The site on Csm2, a bacterial CRISPR system Cms protein, posed a problem of mixed chemistry. Its helices displayed a few nonpolar side chains among lysines, arginines and aspartates, so an antibody Fv had to cover hydrophobic surface while accommodating charges of both signs. All structures and binding effects described here came from computation rather than measurement.

Target sequence: MTENIESFIRRDDAAREMVKFAEILAKKIVGDVTTSQIRNAYGTVKKLEMQNTFTDKSYRELLLLKPKLAYARGRAESRKRDTFKQLEDALGAGIDAVDVKQPETFKRFCNFFEAILAYHKANGGK

Starting Fv: VH: QVQLVQSGAEVKKPGASVKVSCKAFGYTFTDYRIHWVRQAPGQGLEWVGWINPESGYTRYAQKFQGRVTMTRDTSISTAYMELSRLRSDDTAVYYCARLIHGLNEYYDSWGQGTMVTVSS VL: DIQMTQSPSSVSASVGDRVTIACQASQYITKFLNWYQQRPGKAPQLLIYAANKLHSGVPSRFSGSGSGTDFTLTINSLQPEDFATYYCQQEVKLPWTFGGGTKLEIK

Structure prediction before any mutation:
């Protein structure tokens, strides 16, 4: 599964499969992960995207999203933590596939995250 | 070393109830959901429901809603499944299984099964 | 509910044969598919998760492939201990559903 997510980030020809994966993941999490939780994590990524260049400093800030997600999971209601972990693991695999020497990998990670958020809302996420 | 040990076989009459136990060993019981899956003789596998041992929260397959109750006792690391108003088509082996959570979810450990026979 | 359809329902094969078992989901499930092996009189055991990932301790003669709706389990060089029933299972949507099973018998 993480190998699929790695391909979404590192390969230009995986967009169709990325979109389908994001839709299915969004359906799995929509009942237990809120729009606010996803957008809180997304805000970090959007800030970095808006900086026009992806630097070593940007990469360090992206990596810090991983512990931020783990903290958010710990604050989630106990019955919803396993579902939150599905999102955390998917985003973590995406972050791990980003290569600062290949800035397009960050752009594809942003596309992946945006697809998850879009489908979460499309499936009635609150 | 993870192990789930279930209670022994039961023979019941239609209309009765049965309560099957599942004792966990070798891991922190409250960290993983316990699923219940049944298998009628010569048949495939059918999901019954799950319990989160930490919270006690449950989900049941619609066909069992109103007849099944899943509980747990965290002090003895044991999950329970009770099925009421038994019918002959409830005759099956009932398995408990530990769910591994994350991006991928699967049953990594199963109990040995509990045969429940419902006959008049 | 997502229906899981396995084929064939049974297969007879000899030790050393290559056997392929098919599983089809009624809805797109990406690679959210698991395979379990059940030997006679025993509980099921996890074989493959995420369509193609071998569980710890599973021999390399087992492999899984597929994505979307169509999946296969392949056993290369069948061994005597492989005579069992095999089940696919989707983990996308509750109720989690299993295929009807494929019984592998020795010729």
């Amino acid at each position: 599964m993480t190998e699929n997510i790695e391909s979404f980030i590192r390969r230009d020809d995986a967009a169709r499969e990325m979109v389908k994966f994001a839709e299915i993941l969004a359906k799995k999490i929509v009942g237990d992960v809120t729009t606010s939780q996803i957008r809180n994590a997304y805000g970090t990524v959007k800030k970095l995207e808006m900086q026009n260049t992806f630097t070593d400093k940007s990469y360090r800030e992206l990596l810090l999203l991983k512990p931020k997600l783990a903290y958010a999971r710990g604050r989630a209601e106990s019955r919803k933590r396993d579902t939150f972990k599905q999102l955390e693991d998917a985003l973590g695999a995406g972050i791990d596939a980003v290569d600062v020497k290949q800035p397009e990998t960050f752009k594809r990670f942003c596309n992946f995250f945006e697809a998850i958020l879009a489908y979460h809302k499309a499936n009635g996420g609150k | 070393q993870v192990q789930l040990v279930q209670s022994g076989a039961e023979v019941k009459k239609p209309g009765a109830s049965v309560k099957v136990s599942c004792k966990a060993f070798g891991y922190t019981f409250t960290d993983y959901r316990i699923h219940w899956v049944r298998q009628a003789p010569g048949q495939g596998l059918e999901w019954v429901g799950w319990i989160n041992p930490e919270s006690g929260y449950t989900r049941y397959a619609q066909k069992f809603q109103g007849r099944v109750t899943m509980t747990r006792d965290t002090s003895i690391s044991t999950a329970y499944m009770e099925l009421s108003r038994l019918r002959s088509d409830d005759t099956a082996v009932y398995y408990c299984a530990r769910l591994i959570h994350g991006l991928n979810e699967y049953y990594d450990s199963w109990g040995q099964g509990t045969m429940v026979t419902v006959s008049s | 509910d997502i229906q899981m359809t396995q084929s064939p329902s049974s297969v007879s094969a000899s030790v050393g044969d290559r056997v392929t078992i098919a599983c089809q989901a009624s809805q797109y499930i990406t690679k959210f598919l698991n395979w379990y092996q059940q030997r006679p009189g025993k509980a099921p055991q996890l074989l493959i998760y995420a369509a193609n990932k071998l569980h710890s301790g599973v021999p390399s003669r087992f492999s899984g492939s597929g994505s979307g709706t169509d999946f296969t389990l392949t056993i290369n060089s069948l061994q005597p201990e492989d005579f069992a029933t095999y089940y696919c299972q989707q983990e996308v949507k509750l109720p989690w559903t299993f295929g009807g099973g494929t019984k592998l018998e020795i010729k």

Residues were numbered sequentially along each chain. Binder residues are marked heavy or light, and unmarked residues belong to the target. At the start, the light chain lay over K20, F21, I24, K28 and the target's N-terminus, while the heavy chain mainly engaged the stretch from R79 to A90. Each round compared one change with the parent sequence, the best design up to that point.

In round 1, light Y28→K was computed to be strongly unfavorable. The CDR-L1 tyrosine had rested against K20 and I24, and the variant could not be placed reliably. Losing the ring probably uncovered nonpolar surface while bringing a positive charge close to K20.

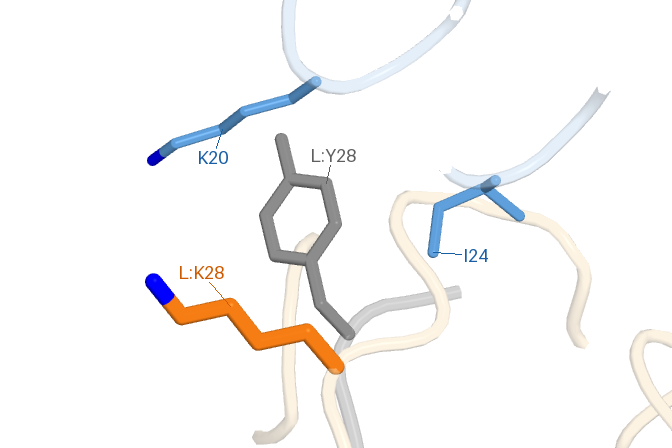
Light Y28→K beside K20 and I24, with the old side chain in gray, the new one in orange and target residues in blue. These views use one predicted model apiece and draw its polar contacts as dashes; the description keeps to bonds found in a majority of the models.

Round 2 tested heavy G102→Q, and predicted affinity fell. This CDR-H3 glycine had formed a backbone hydrogen bond with Q86. No dependable structure emerged for the variant, but an added side chain may have crowded the target helix or altered the loop's shape.

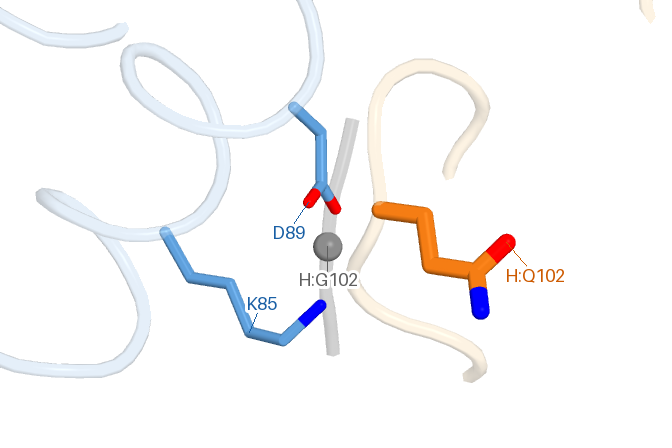
Heavy G102→Q, shown with K85 and D89.

With light T30→W in round 3, the Fv was predicted to bind much more weakly. The small CDR-L1 threonine had sat against F21. Although tryptophan can pair well with phenylalanine, it was probably too bulky here, and its position remained uncertain.

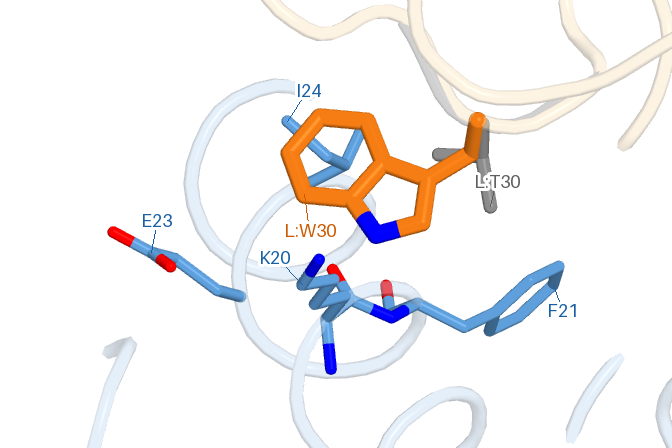
Light T30→W laid onto the parent's pose, near K20, F21, E23 and I24.

Heavy E105→H underperformed in silico in round 4. The CDR-H3 glutamate had hydrogen-bonded to Q86, whereas the histidine's contacts could not be established. A largely neutral ring may have been a poor substitute for a flexible carboxylate as a partner for that amide.

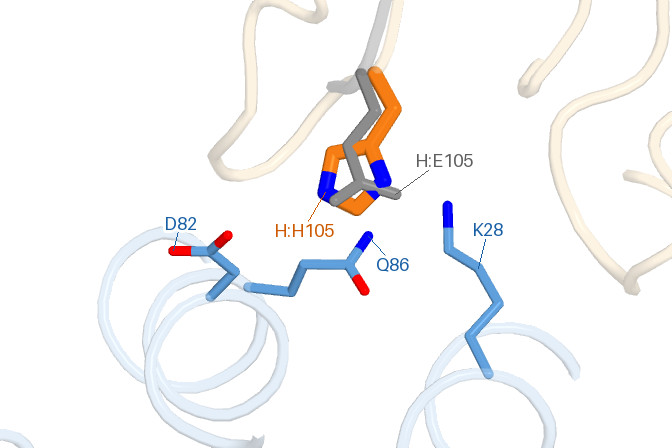
Heavy E105→H, shown with K28, D82 and Q86.

In round 5, heavy R33→A was predicted to destabilize the complex severely. From CDR-H1, the arginine had lain against D82, formed a salt bridge with it and hydrogen-bonded to the backbone of R79. The variant had no well-defined binding mode, plausibly because a methyl group could supply neither polar interaction.

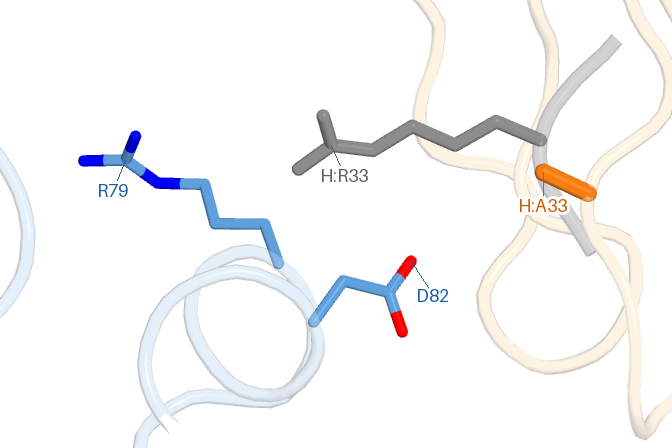
Heavy R33→A beside R79 and D82.

The charge reversal light K31→D lowered predicted affinity in round 6. The CDR-L1 lysine had contacted M1 and N4 without forming a salt bridge. The shorter aspartate may have lacked the reach to do so, although its placement was unresolved and the effects of length and charge could not be separated.

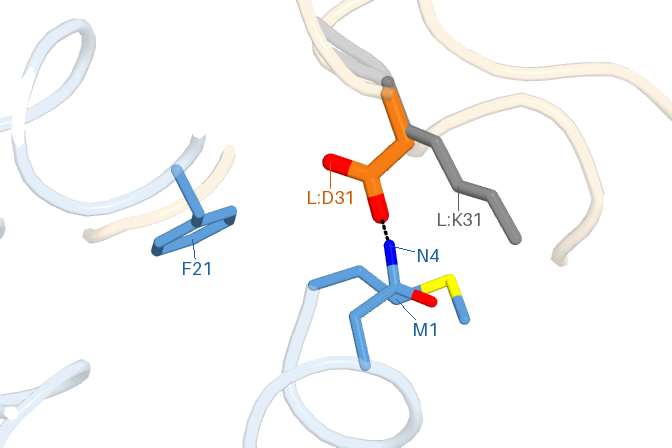
Light K31→D with M1, N4 and F21.

Round 7 introduced light F32→Y, which underperformed by a wide margin in silico. The CDR-L1 phenylalanine had nestled among M1, F21, I24 and K28. The variant gave no trustworthy geometry, but a hydroxyl in this largely nonpolar setting could have clashed or been buried without a partner.

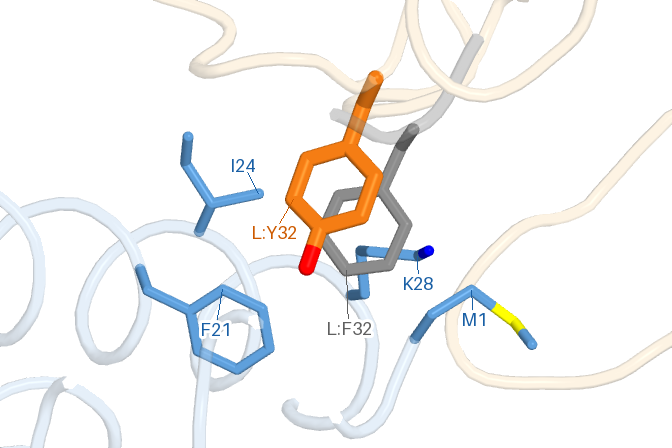
Light F32→Y among M1, F21, I24 and K28.

In round 8, heavy N104→Y was computed to be favorable and entered the parent sequence. Both residues at this CDR-H3 position contacted M1. Elsewhere, light T30 gained contact with I24, light K31 and light F32 lost M1, and heavy E105 lost its hydrogen bond to Q86. The ring may have offered a broader nonpolar face, but these mixed shifts did not clearly explain the gain.

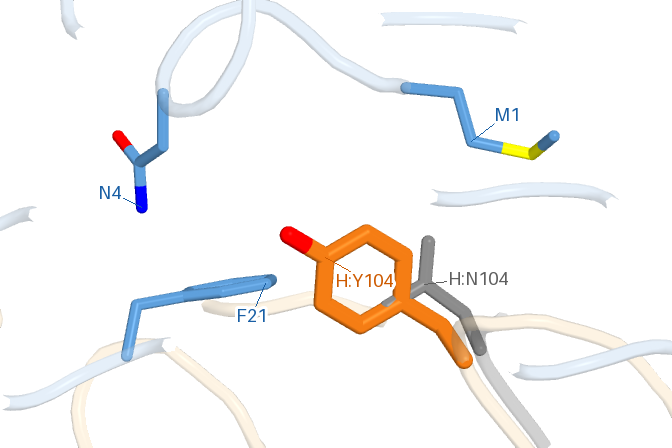
Heavy N104→Y near M1, N4 and F21.

Predicted affinity rose with light N52→Q in round 9, and the change was carried forward. The CDR-L2 asparagine had only grazed E3, whereas glutamine settled against M1. Its extra methylene presumably extended the same amide chemistry far enough to reach the target's N-terminal residue.

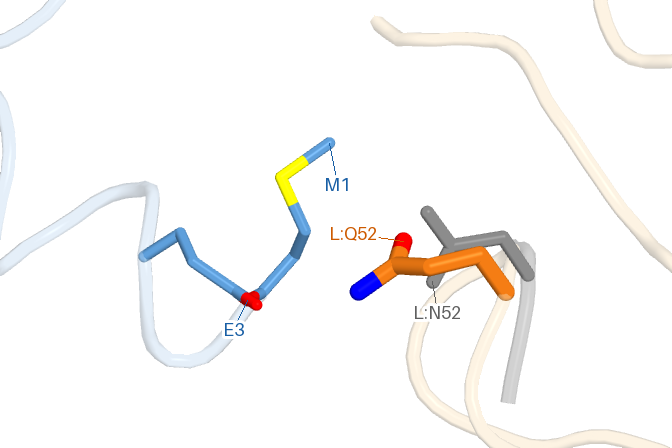
Light N52→Q beside M1 and E3.

Light V92→I, in round 10, was predicted to bind far more weakly. The CDR-L3 valine had contacted I24, and the isoleucine variant could not be positioned with confidence. Because both residues are nonpolar and branched, the result suggested that there was little room for another carbon.

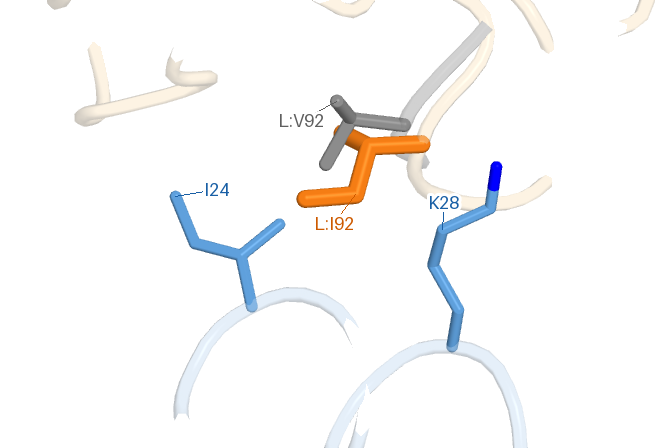
Light V92→I, shown with I24 and K28.

In round 11, heavy Y104→L underperformed in silico. In the current parent, the tyrosine only brushed F21. Leucine made contact with M1, but light Q52 lost its own contact there, and heavy S55 lost one with R79. Leucine may therefore have competed with the light chain for the same methionine.

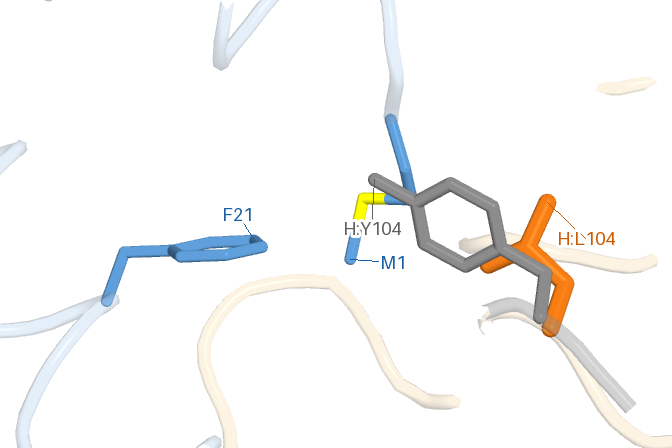
Heavy Y104→L near M1 and F21.

Round 12 tested heavy E54→H, and predicted affinity fell sharply. The CDR-H2 glutamate had leaned on S78 and formed a salt bridge with R81. Histidine kept no consistent contact with the target, and heavy S55 parted from R79. Loss of the charge pair was the likeliest cause.

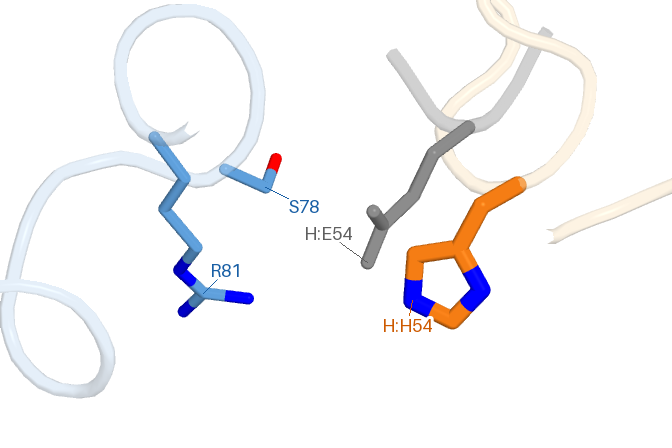
Heavy E54→H beside S78 and R81.

Heavy G102→Y was computed to be highly unfavorable in round 13. Glycine had still provided its backbone hydrogen bond to Q86, while the tyrosine variant yielded no reliable arrangement. Together with the earlier glutamine result, this pointed to limited space or a backbone shape that suited glycine.

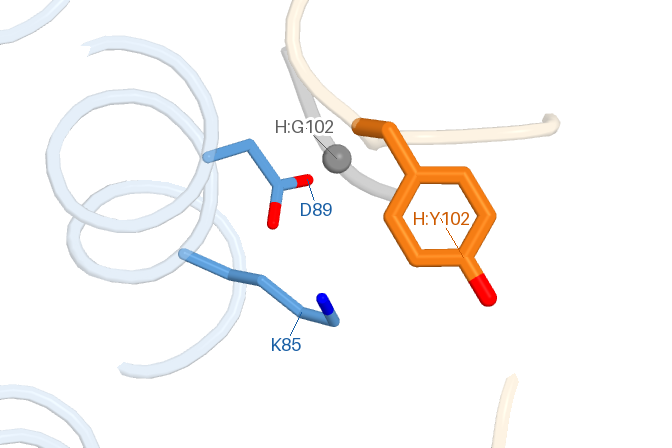
Heavy G102→Y with K85 and D89.

In round 14, heavy Y57→F was predicted to destabilize the complex. Either ring at this CDR-H2 position lay against R79, but the variant lost the neighboring contact between heavy S55 and R79. The hydroxyl may have helped organize the loop, though no direct hydrogen bond to the target accounted for its value.

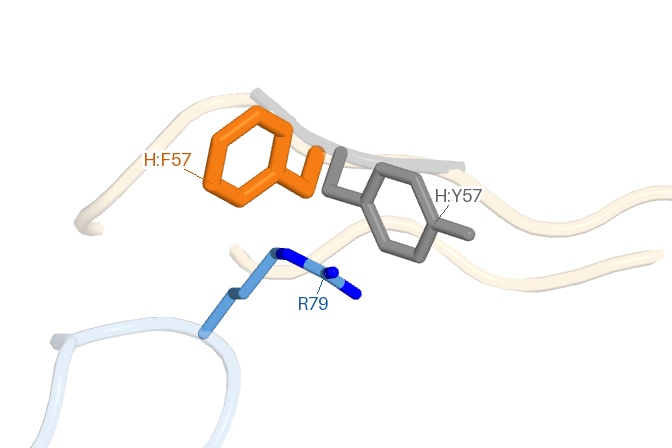
Heavy Y57→F beside R79.

With heavy R33→H in round 15, predicted binding was much weaker. Arginine had retained its close contact and salt bridge with D82, and the histidine variant's pose was uncertain. Like alanine, histidine presumably lacked the combination of reach and stable positive charge that suited this aspartate.

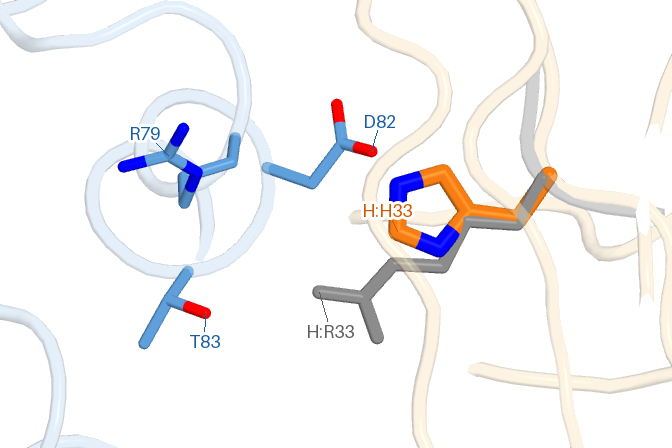
Heavy R33→H, shown with R79, D82 and T83.

Round 16 introduced heavy H101→P, which outperformed the parent sequence in silico and was retained. Proline kept this CDR-H3 position against D82 but gave up histidine's hydrogen bond to it. Hydrogen bonds appeared from heavy N52 to the S78 backbone, heavy E54 to S78 and heavy E105 to Q86, while heavy G102 lost its bond to Q86 and heavy S55 its contact with R79. Proline may have constrained the loop in a shape that seated the heavy chain better overall.

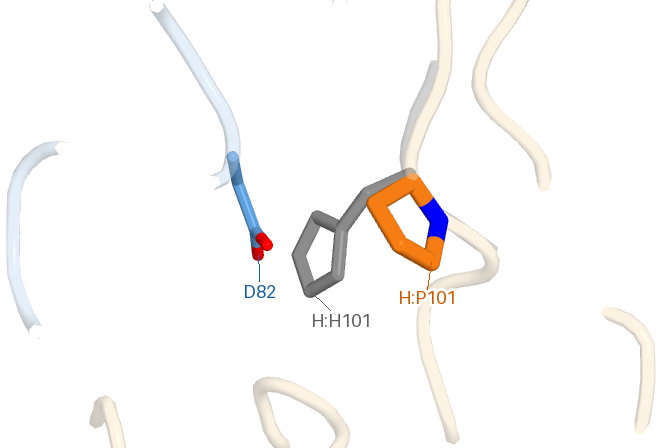
Heavy H101→P beside D82.

In round 17, heavy G102→Q, now next to the proline, was computed to be strongly unfavorable. Glycine had made only glancing contact with K85, Q86 and D89, and glutamine merely skimmed the latter two. Heavy L103 gained a backbone hydrogen bond to Q86, but heavy N52 lost its bond to S78 and light T30 lost F21. These distant losses suggested that accommodating the side chain shifted both chains.

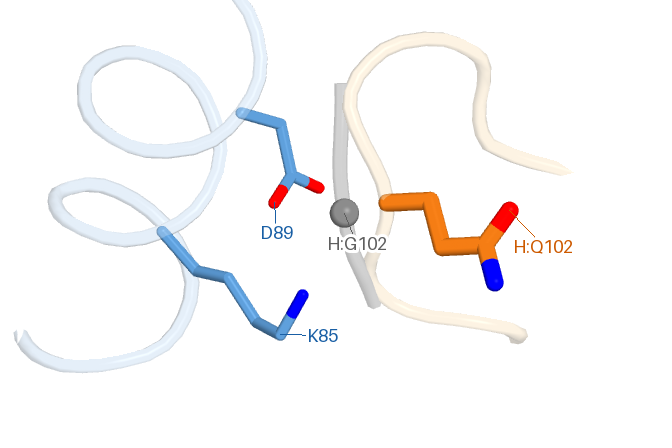
Heavy G102→Q near K85 and D89.

The best design in the series combined heavy N104→Y, light N52→Q and heavy H101→P. It was predicted to bind much more tightly than the starting Fv, and its interface was modelled with confidence.

Final Fv: VH: QVQLVQSGAEVKKPGASVKVSCKAFGYTFTDYRIHWVRQAPGQGLEWVGWINPESGYTRYAQKFQGRVTMTRDTSISTAYMELSRLRSDDTAVYYCARLIPGLYEYYDSWGQGTMVTVSS VL: DIQMTQSPSSVSASVGDRVTIACQASQYITKFLNWYQQRPGKAPQLLIYAAQKLHSGVPSRFSGSGSGTDFTLTINSLQPEDFATYYCQQEVKLPWTFGGGTKLEIK

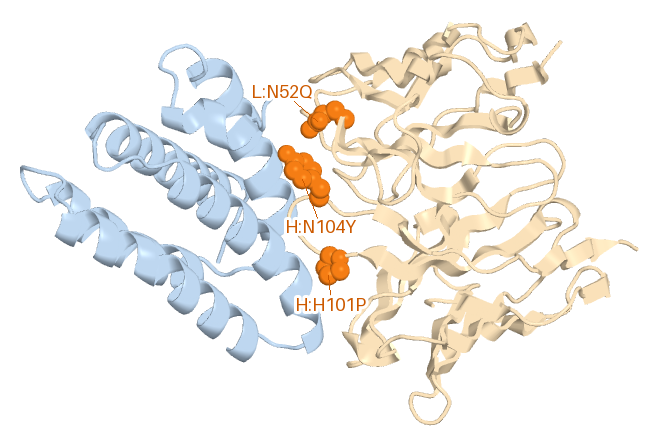
The whole final complex, with the target in pale blue, the binder in pale orange and side chains that differ from the start as orange spheres.

Overall, the predictions favored a close nonpolar fit on one side of the site and matched charges on the other. Over K20, F21, I24 and K28, they preferred aromatic rings at light Y28 and light F32 and compact side chains at light T30 and light V92, with light K31 reaching N4. On the polar side, they favored a long cation at heavy R33 for D82, carboxylates at heavy E54 for R81 and heavy E105 for Q86, and a tyrosine ring at heavy Y57 against R79. Light E91 paired with K28, and heavy L103 covered F21, D89 and A90, but neither was varied.

In heavy CDR-H3, the predictions favored proline at 101, glycine at 102 and tyrosine at 104, and in light CDR-L2, glutamine at 52, although the last two were not among the final model's main contacts. They argued against removing the paired charges, placing lysine at light 28, adding a hydroxyl at light 32, or adding bulk at light 30, light 92 or heavy 102.